The target is a Streptomyces protein containing a LexA repressor DNA-binding domain, and the sequence used may be only part of the full protein.

Target sequence: MLSRNSHARKAVVSLTERQARIVRSAREWVAEYGEAPSLRELAEAAGLSSPLSAHYQVQRMRERGVVVETRGRRSERCPNCGY

Its site combines an extended strand near the N terminus, a neighboring helix and nearby loops. The binder is a 126-residue nanobody.

Starting design: QVQLVESGGGLVQPGGSLRLSCVASGFSTSSSTYYTTGWFRQAPGKEREGLSRIGSGPTGATSYSDSVKGRFTISRDNAKNTVYLQMNSLKPEDTAVYYCARDDFNESRGTIEFYWGQGTQVTVSS

Computed backbone of the complex, before any changes:
């Protein structure tokens, strides 16, 4: 009842079916393996045709504030960046 | 009914340190299998800036923005339902309101449900 006036503010972002598969696969991967998947692993787990398709969708979700963490950094550009 | 309560902000000199805390309560444990908790900040007249995130899983995978990597460290204490942000080498440009944020994946609705608290002010000034 009073939860609509709770201290935590809330927003909801709707995902496409493809985006929801990606998010589910990423979260299941972390739960099972204890680390973020690579883009290749994520594409395979989510049933996407390629790591490029996974990358595109991850970037589209990031633009909307939805973060999906992946492994696989370009070390020469950002040795500290986890993204 | 859910709450995220930030604390630990204040006034500090450049080069100083602060540790922020975020206490979560009221979230259902049975409906979430995995979520992330993190921090973002916003200064007057500027866009929100995501800073750091930590996963809820056993390894607690972490990530940082370029602007804070090497200076800020996120950690958690599951027994206290608390996530921390250790901020070192603070600069005047770190002045902002700092918000704790959590996102939950609602699989049945296909949504991300994003929550954030009231914020805690951090001011870095001589």
């Amino acid at each position: 009842m009073l939860s609509r006036n709770s201290h935590a503010r809330k927003a909801v972002v709707s995902l496409t079916e493809r985006q929801a598969r990606i998010v589910r696969s990423a979260r299941e991967w972390v739960a099972e393996y204890g680390e973020a998947p690579s883009l290749r692993e994520l594409a395979e787990a989510a049933g996407l045709s390629s790591p490029l398709s996974a990358h595109y969708q991850v970037q589209r979700m990031r633009e909307r504030g939805v973060v999906v963490e992946t492994r696989g950094r370009r070390s020469e550009r950002c040795p500290n960046c986890g993204y | 009914q859910v709450q995220l309560v930030e604390s630990g902000g204040g006034l500090v000199q450049p080069g100083g340190s602060l540790r922020l805390s975020c206490v979560a309560s009221g979230f259902s444990t049975s409906s979430s299998t995995y979520y992330t908790t993190g921090w973002f900040r916003q200064a007057p007249g500027k866009e929100r800036e995501g800073l750091s995130r930590i996963g809820s899983g056993p390894t607690g995978a972490t990530s940082y923005s370029d602007s804070v990597k090497g200076r800020f460290t996120i950690s958690r204490d599951n027994a206290k339902n608390t996530v921390y942000l250790q901020m070192n080498s603070l600069k005047p440009e770190d002045t902002a309101v700092y918000y704790c944020a959590r996102d939950d994946f609602n699989e049945s609705r296909g949504t991300i449900e994003f929550y954030w608290g009231q914020g805690t002010q951090v001011t870095v000034s001589s």

The target's strand runs from Arg9 to Ser14, its helix presents Ala20, Val23, Arg24 and Arg27, and a loop adds Val66, Val67 and Glu69. Numbering is sequential along each chain, with no antibody scheme applied. All structures and binding effects here are computed rather than measured. Each trial is compared with the baseline, the best design so far.

The first trial changes Phe105 to Glu in CDR3. The phenylalanine lies against the target's Leu15, Ala20, Val23, Arg24 and Arg27. Predicted binding is greatly diminished. Glutamate forms a salt bridge with target Arg24 but gives up the packing, and a charge pair is probably poor compensation for uncovering so much nonpolar surface.

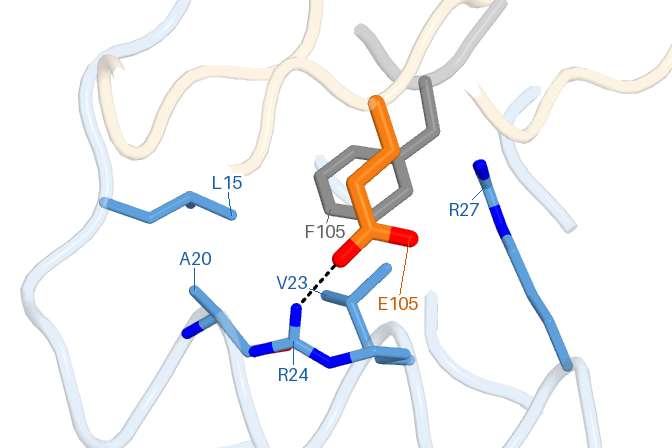
Phe105 to Glu, with the old side chain gray, the new one orange, and target Leu15, Ala20, Val23, Arg24 and Arg27 blue. Here and below, any dashes link polar atoms that lie close in one sampled model; the text goes by what most predictions agree on, which may be fewer bonds.

Next, Glu113 to Val is paired with Phe114 to Trp. Glu113 packs against and salt-bridges target Lys10, while Phe114 pairs its backbone with target Ala11. Once both mutations are made, the modelled interaction is severely undermined. Valine still touches the lysine and the backbone bond survives, but the salt bridge goes, and the binder's Trp116 stops packing against target Lys10 and Ala11. Lost charge or added bulk could be responsible.

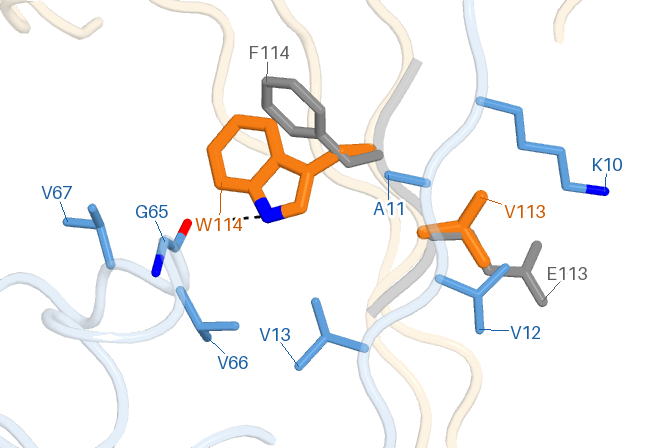
Glu113 to Val and Phe114 to Trp, near target Lys10 to Val13 and Gly65 to Val67.

Ile112 to Val comes with Tyr115 to Glu, both in CDR3. Ile112 pairs its backbone with target Val13 and rests on target Leu15 and Val66; Tyr115 lies along target Lys10. The predicted effect on binding is unfavorable. Both replacements keep those contacts, but the pose shifts and the binder's Val2 loses its backbone bond to target Ala8. The smaller side chains may seat the nanobody less well, though their effects cannot be separated here.

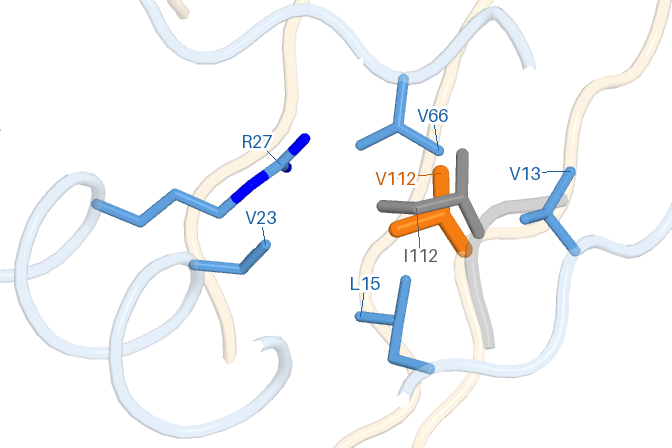
Ile112 to Val, among target Val13, Leu15, Val23 and Val66.

Another trial combines Asp103 to Trp with Ile112 to Phe, replacing CDR3's salt-bridge partner for target Arg27 and the side chain on target Leu15 and Val66. Predicted binding goes down sharply. No reliable pose emerges, so there are no new contacts to interpret. Crowding by two large rings and loss of the charge pair are both plausible causes.

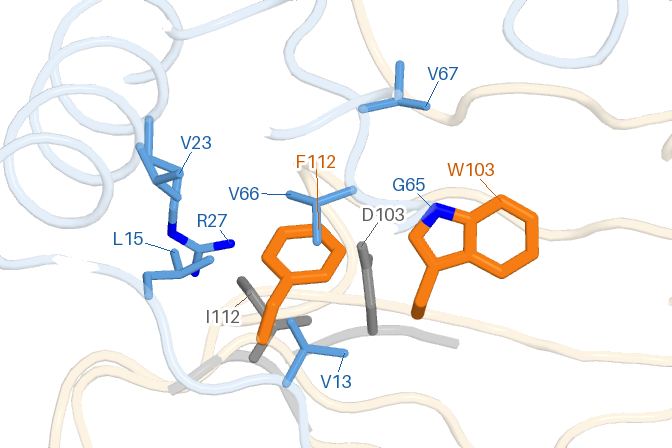
Asp103 to Trp and Ile112 to Phe, with target Leu15, Arg27 and Val66.

Ile112 to Phe is then tried with Tyr34 to Phe in CDR1. Tyr34 packs against target Arg27 and Val30, and its backbone hydrogen-bonds to that arginine. Computed against the baseline, the outcome is negative for binding. Phe112 keeps isoleucine's contacts, while Phe34 loses the hydrogen bond and lies on target Arg27 and Glu28. The pose shifts, bringing in target Tyr83, perhaps a less comfortable fit forced by either mutation.

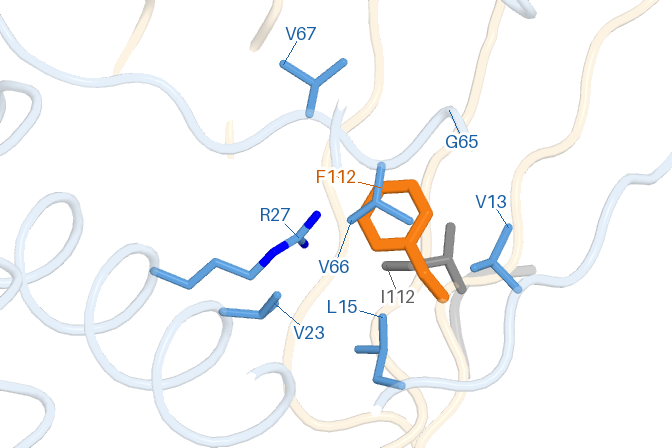
Ile112 to Phe, beside target Val13, Leu15 and Val66.

Gly110 to Lys adds a side chain where CDR3 makes only a backbone hydrogen bond, to target Leu15. Predicted binding is enhanced. The bond persists as the pose adjusts, and lysine packs against target Glu17 and Ala20, forming a salt bridge with the glutamate. Its long chain and positive tip seem to suit this acidic spot on the helix. Lys110 is carried forward.

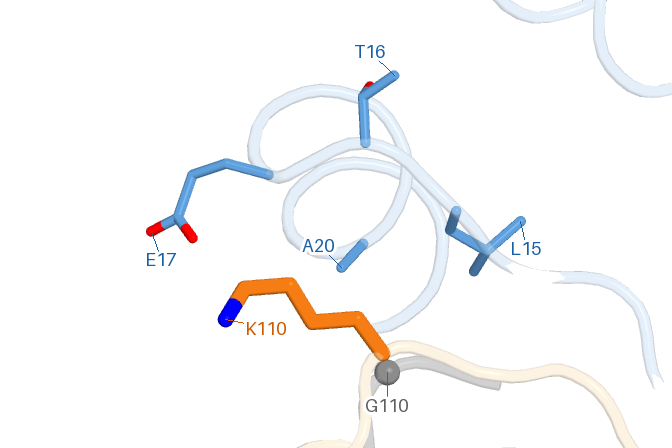
Gly110 to Lys, with target Leu15, Thr16, Glu17 and Ala20.

On this baseline, Tyr115 to Met replaces a ring touching target Ala8 and Lys10. With the mutation made, the predicted interaction is undermined. Methionine keeps only the lysine contact, and the binder's Val2, Gln3 and Gln118 lose contacts with target Ala8, Ser6 and Asn5, respectively. The ring may help hold the target's N-terminal segment against the framework.

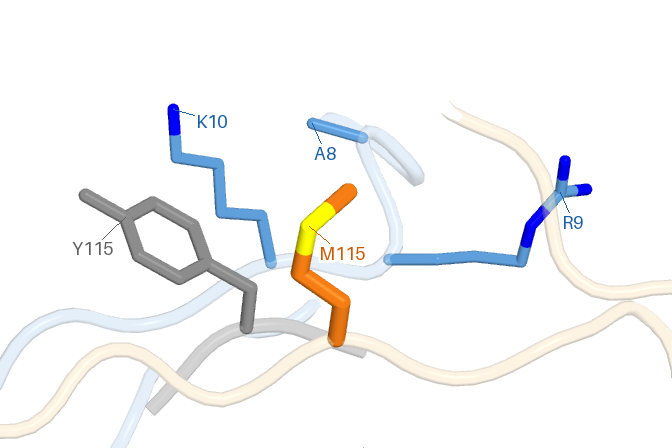
Tyr115 to Met, alongside target Ala8, Arg9 and Lys10.

Gly55 to Tyr in CDR2 is paired with Asp103 to Glu. The glycine has no consistent partner, and the aspartate salt-bridges target Arg27. The computed effect on binding is favorable. Tyr55 packs against target Val30 and Glu69 and hydrogen-bonds to the latter, while Glu103 keeps the salt bridge and adds a bond from its backbone to the arginine. The binder's Thr59 and Ala61 also gain contacts with target Val30 and Gly34, respectively. Filling unused space probably helps, though either mutation could supply the gain. Both join the baseline.

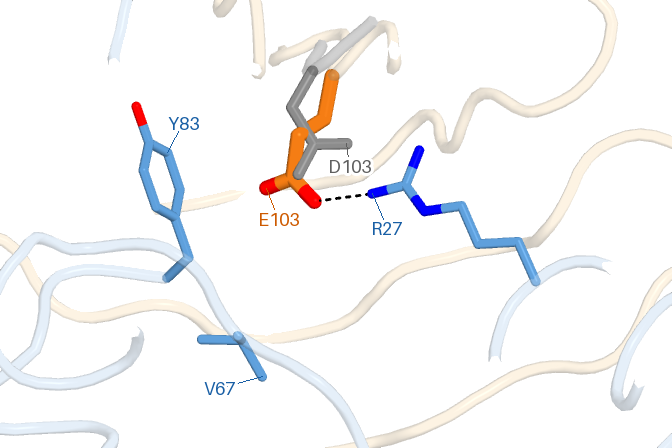
Asp103 to Glu, with target Arg27, Val67 and Tyr83.

Phe105 to Ala and Tyr115 to Met together replace the rings lying on the target's helix and its Lys10. Predicted binding goes down. Ala105 touches only target Arg27, and Met115 merely grazes the strand. The binder's Glu107 and Ile112 pick up target Ala20 and Val23, apparently too little to replace the lost packing.

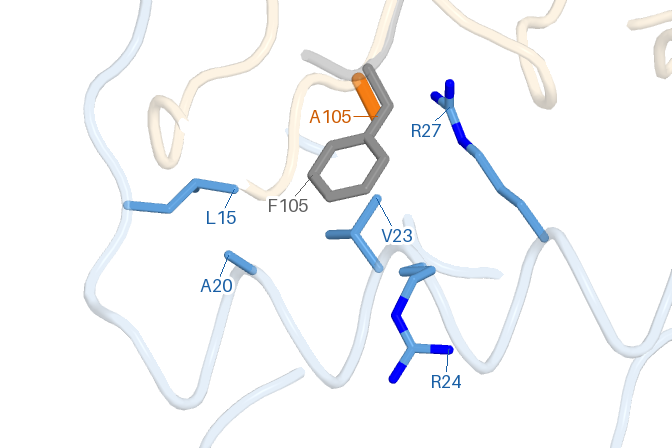
Phe105 to Ala, facing target Leu15, Ala20, Val23, Arg24 and Arg27.

Phe105 to His puts a different ring on the same patch, between target Leu15 and Arg27. Against the baseline, computed binding is essentially flat. Histidine retains target Ala20, Val23 and Arg24, suggesting that a planar ring over the middle of the patch does most of the work. The baseline keeps phenylalanine.

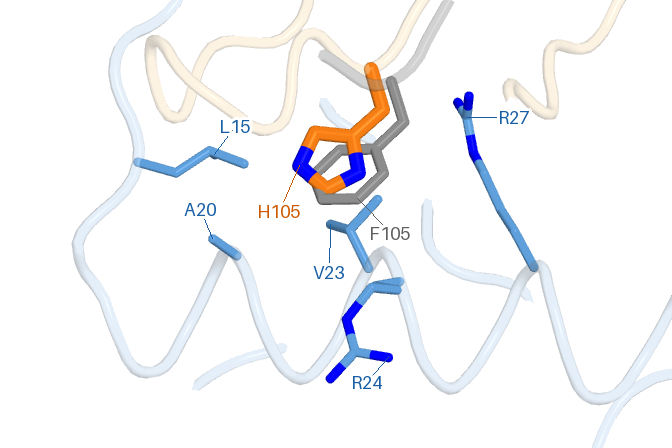
Phe105 to His, facing target Leu15, Ala20, Val23, Arg24 and Arg27.

The next trial makes Tyr55 to Trp and Glu103 to Tyr. The old residues engage target Val30 and Glu69, and target Arg27, respectively. Modelled binding is diminished. Trp55 packs against target Arg27 and Val30 but leaves Glu69, while Tyr103 keeps the backbone bond without the salt bridge. Each gives up a polar interaction, and either loss could account for the decline.

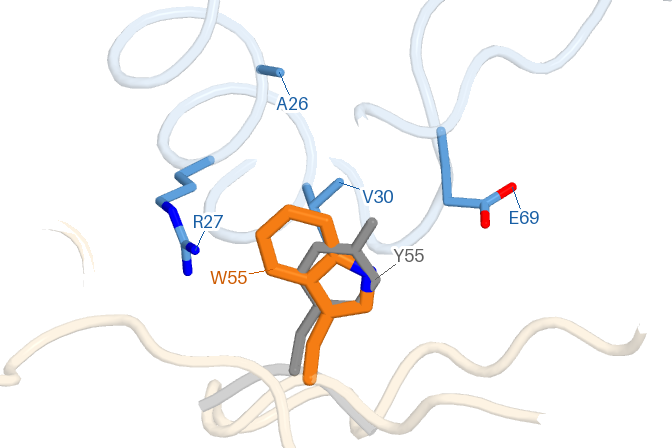
Tyr55 to Trp, near target Arg27, Val30 and Glu69.

Pro58 to Ser alters a CDR2 residue with no lasting target contact. Once it is made, the predicted interaction is preserved at about the baseline level. Serine finds no partner either, which probably explains the tolerance despite small changes in neighboring contacts. Proline stays.

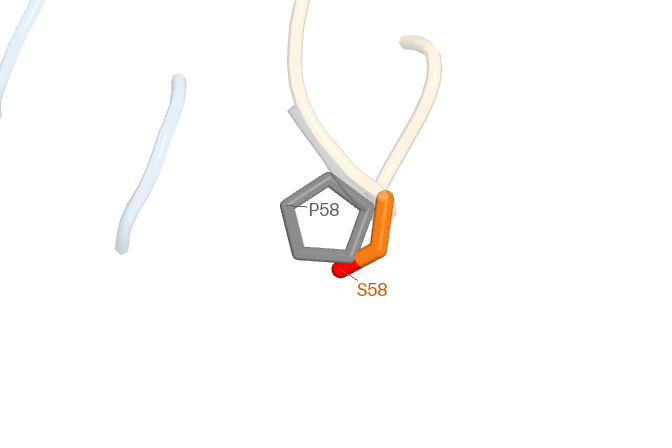
Pro58 to Ser, with no target residue close enough to draw.

Tyr55 to Thr and Tyr115 to Leu replace the ring on target Val30 and Glu69 and the ring on target Lys10. The predicted effect on binding is strongly unfavorable. Both new side chains hardly reach the target, and the backbone bond between binder Val2 and target Ala8 is among the other contacts lost. Loosening two separate parts of the interface at once may explain the size of the drop.

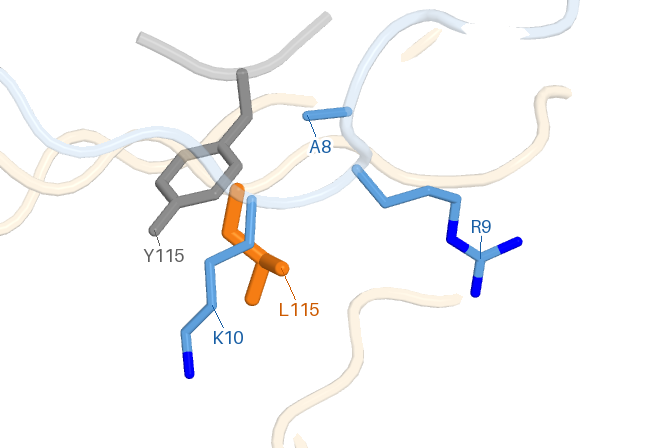
Tyr115 to Leu, alongside target Ala8, Arg9 and Lys10.

Glu113 to Thr changes a residue that now packs against target Lys10 and Val12 without its earlier salt bridge. Predicted binding stays about where it was. Threonine keeps both contacts, so the charge seems dispensable here. The binder's Trp116 loses the same packing as with Glu113 to Val and Phe114 to Trp, so that loss alone is unlikely to explain the earlier drop. Suspicion falls on Trp114, though it is never tested alone. Glu113 is retained.

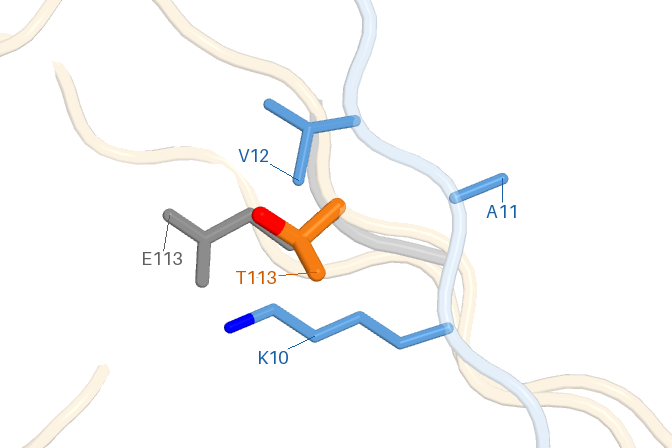
Glu113 to Thr, beside target Lys10, Ala11 and Val12.

Arg53 to Ile in CDR2 accompanies Ile112 to Val. The arginine rests on target Val67, and Ile112 on target Leu15 and Val66. Compared with the baseline, computed binding is roughly level. Ile53 touches target Val67, Glu69 and Cys81, and Val112 preserves its predecessor's contacts. Both may be tolerated, or extra packing at one position may offset a cost at the other. Neither is carried forward.

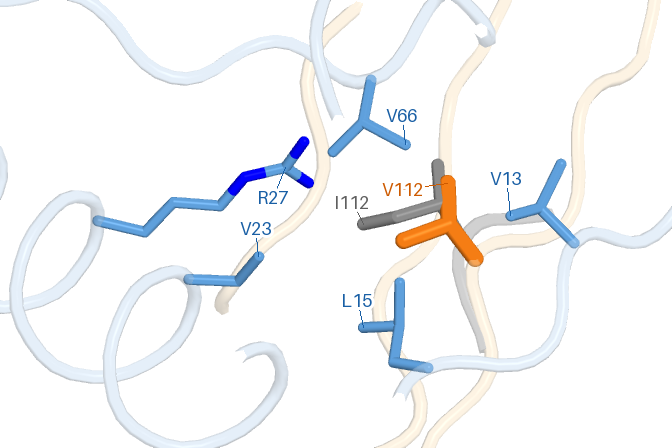
Ile112 to Val, among target Val13, Leu15, Val23 and Val66.

Glu107 to Pro replaces a CDR3 residue that packs against and salt-bridges target Arg24. Predicted binding is largely unaffected. Proline makes no steady contact, so the charge pair may contribute little, as is common where water competes for the charges. The baseline is unchanged.

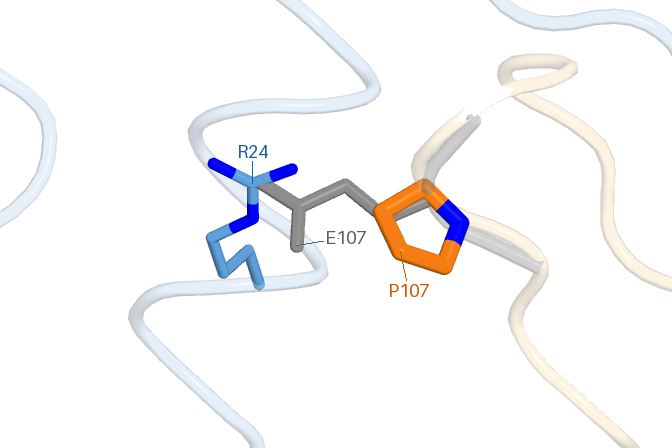
Glu107 to Pro, near target Arg24.

The best design overall carries Gly55 to Tyr, Asp103 to Glu and Gly110 to Lys. Its interface is confidently modelled, and it is predicted to bind far better than the start.

Final design: QVQLVESGGGLVQPGGSLRLSCVASGFSTSSSTYYTTGWFRQAPGKEREGLSRIYSGPTGATSYSDSVKGRFTISRDNAKNTVYLQMNSLKPEDTAVYYCAREDFNESRKTIEFYWGQGTQVTVSS

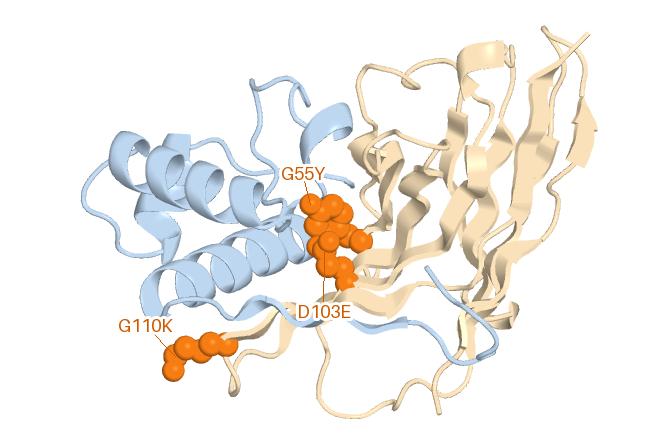
The final complex, with the target pale blue, the binder pale orange and side chains that differ from the start as orange spheres.

The predictions favor a binder that pairs its backbone along the target's strand, using positions 110, 112, 114 and 116 against target Leu15, Val13, Ala11 and Arg9. On the target's helix they favor a ring at binder position 105, phenylalanine or histidine, an acid at 103 facing target Arg27, and lysine at 110 beside target Glu17, where packing persists in the final model although the salt bridge does not. Tyrosine is preferred at 115, against target Lys10, and at 55, where it spans target Val30 and Glu69 in the design that also carries Glu103. A branched aliphatic residue suits 112, and phenylalanine is the safer choice at 114.

Positions 58, 107 and 113, and possibly 53, allow some latitude. The predictions argue against removing the rings at 105 or 115 and, less certainly because those mutations come in pairs, against replacing Tyr55 or putting bulkier aromatics at 103, 112 or 114.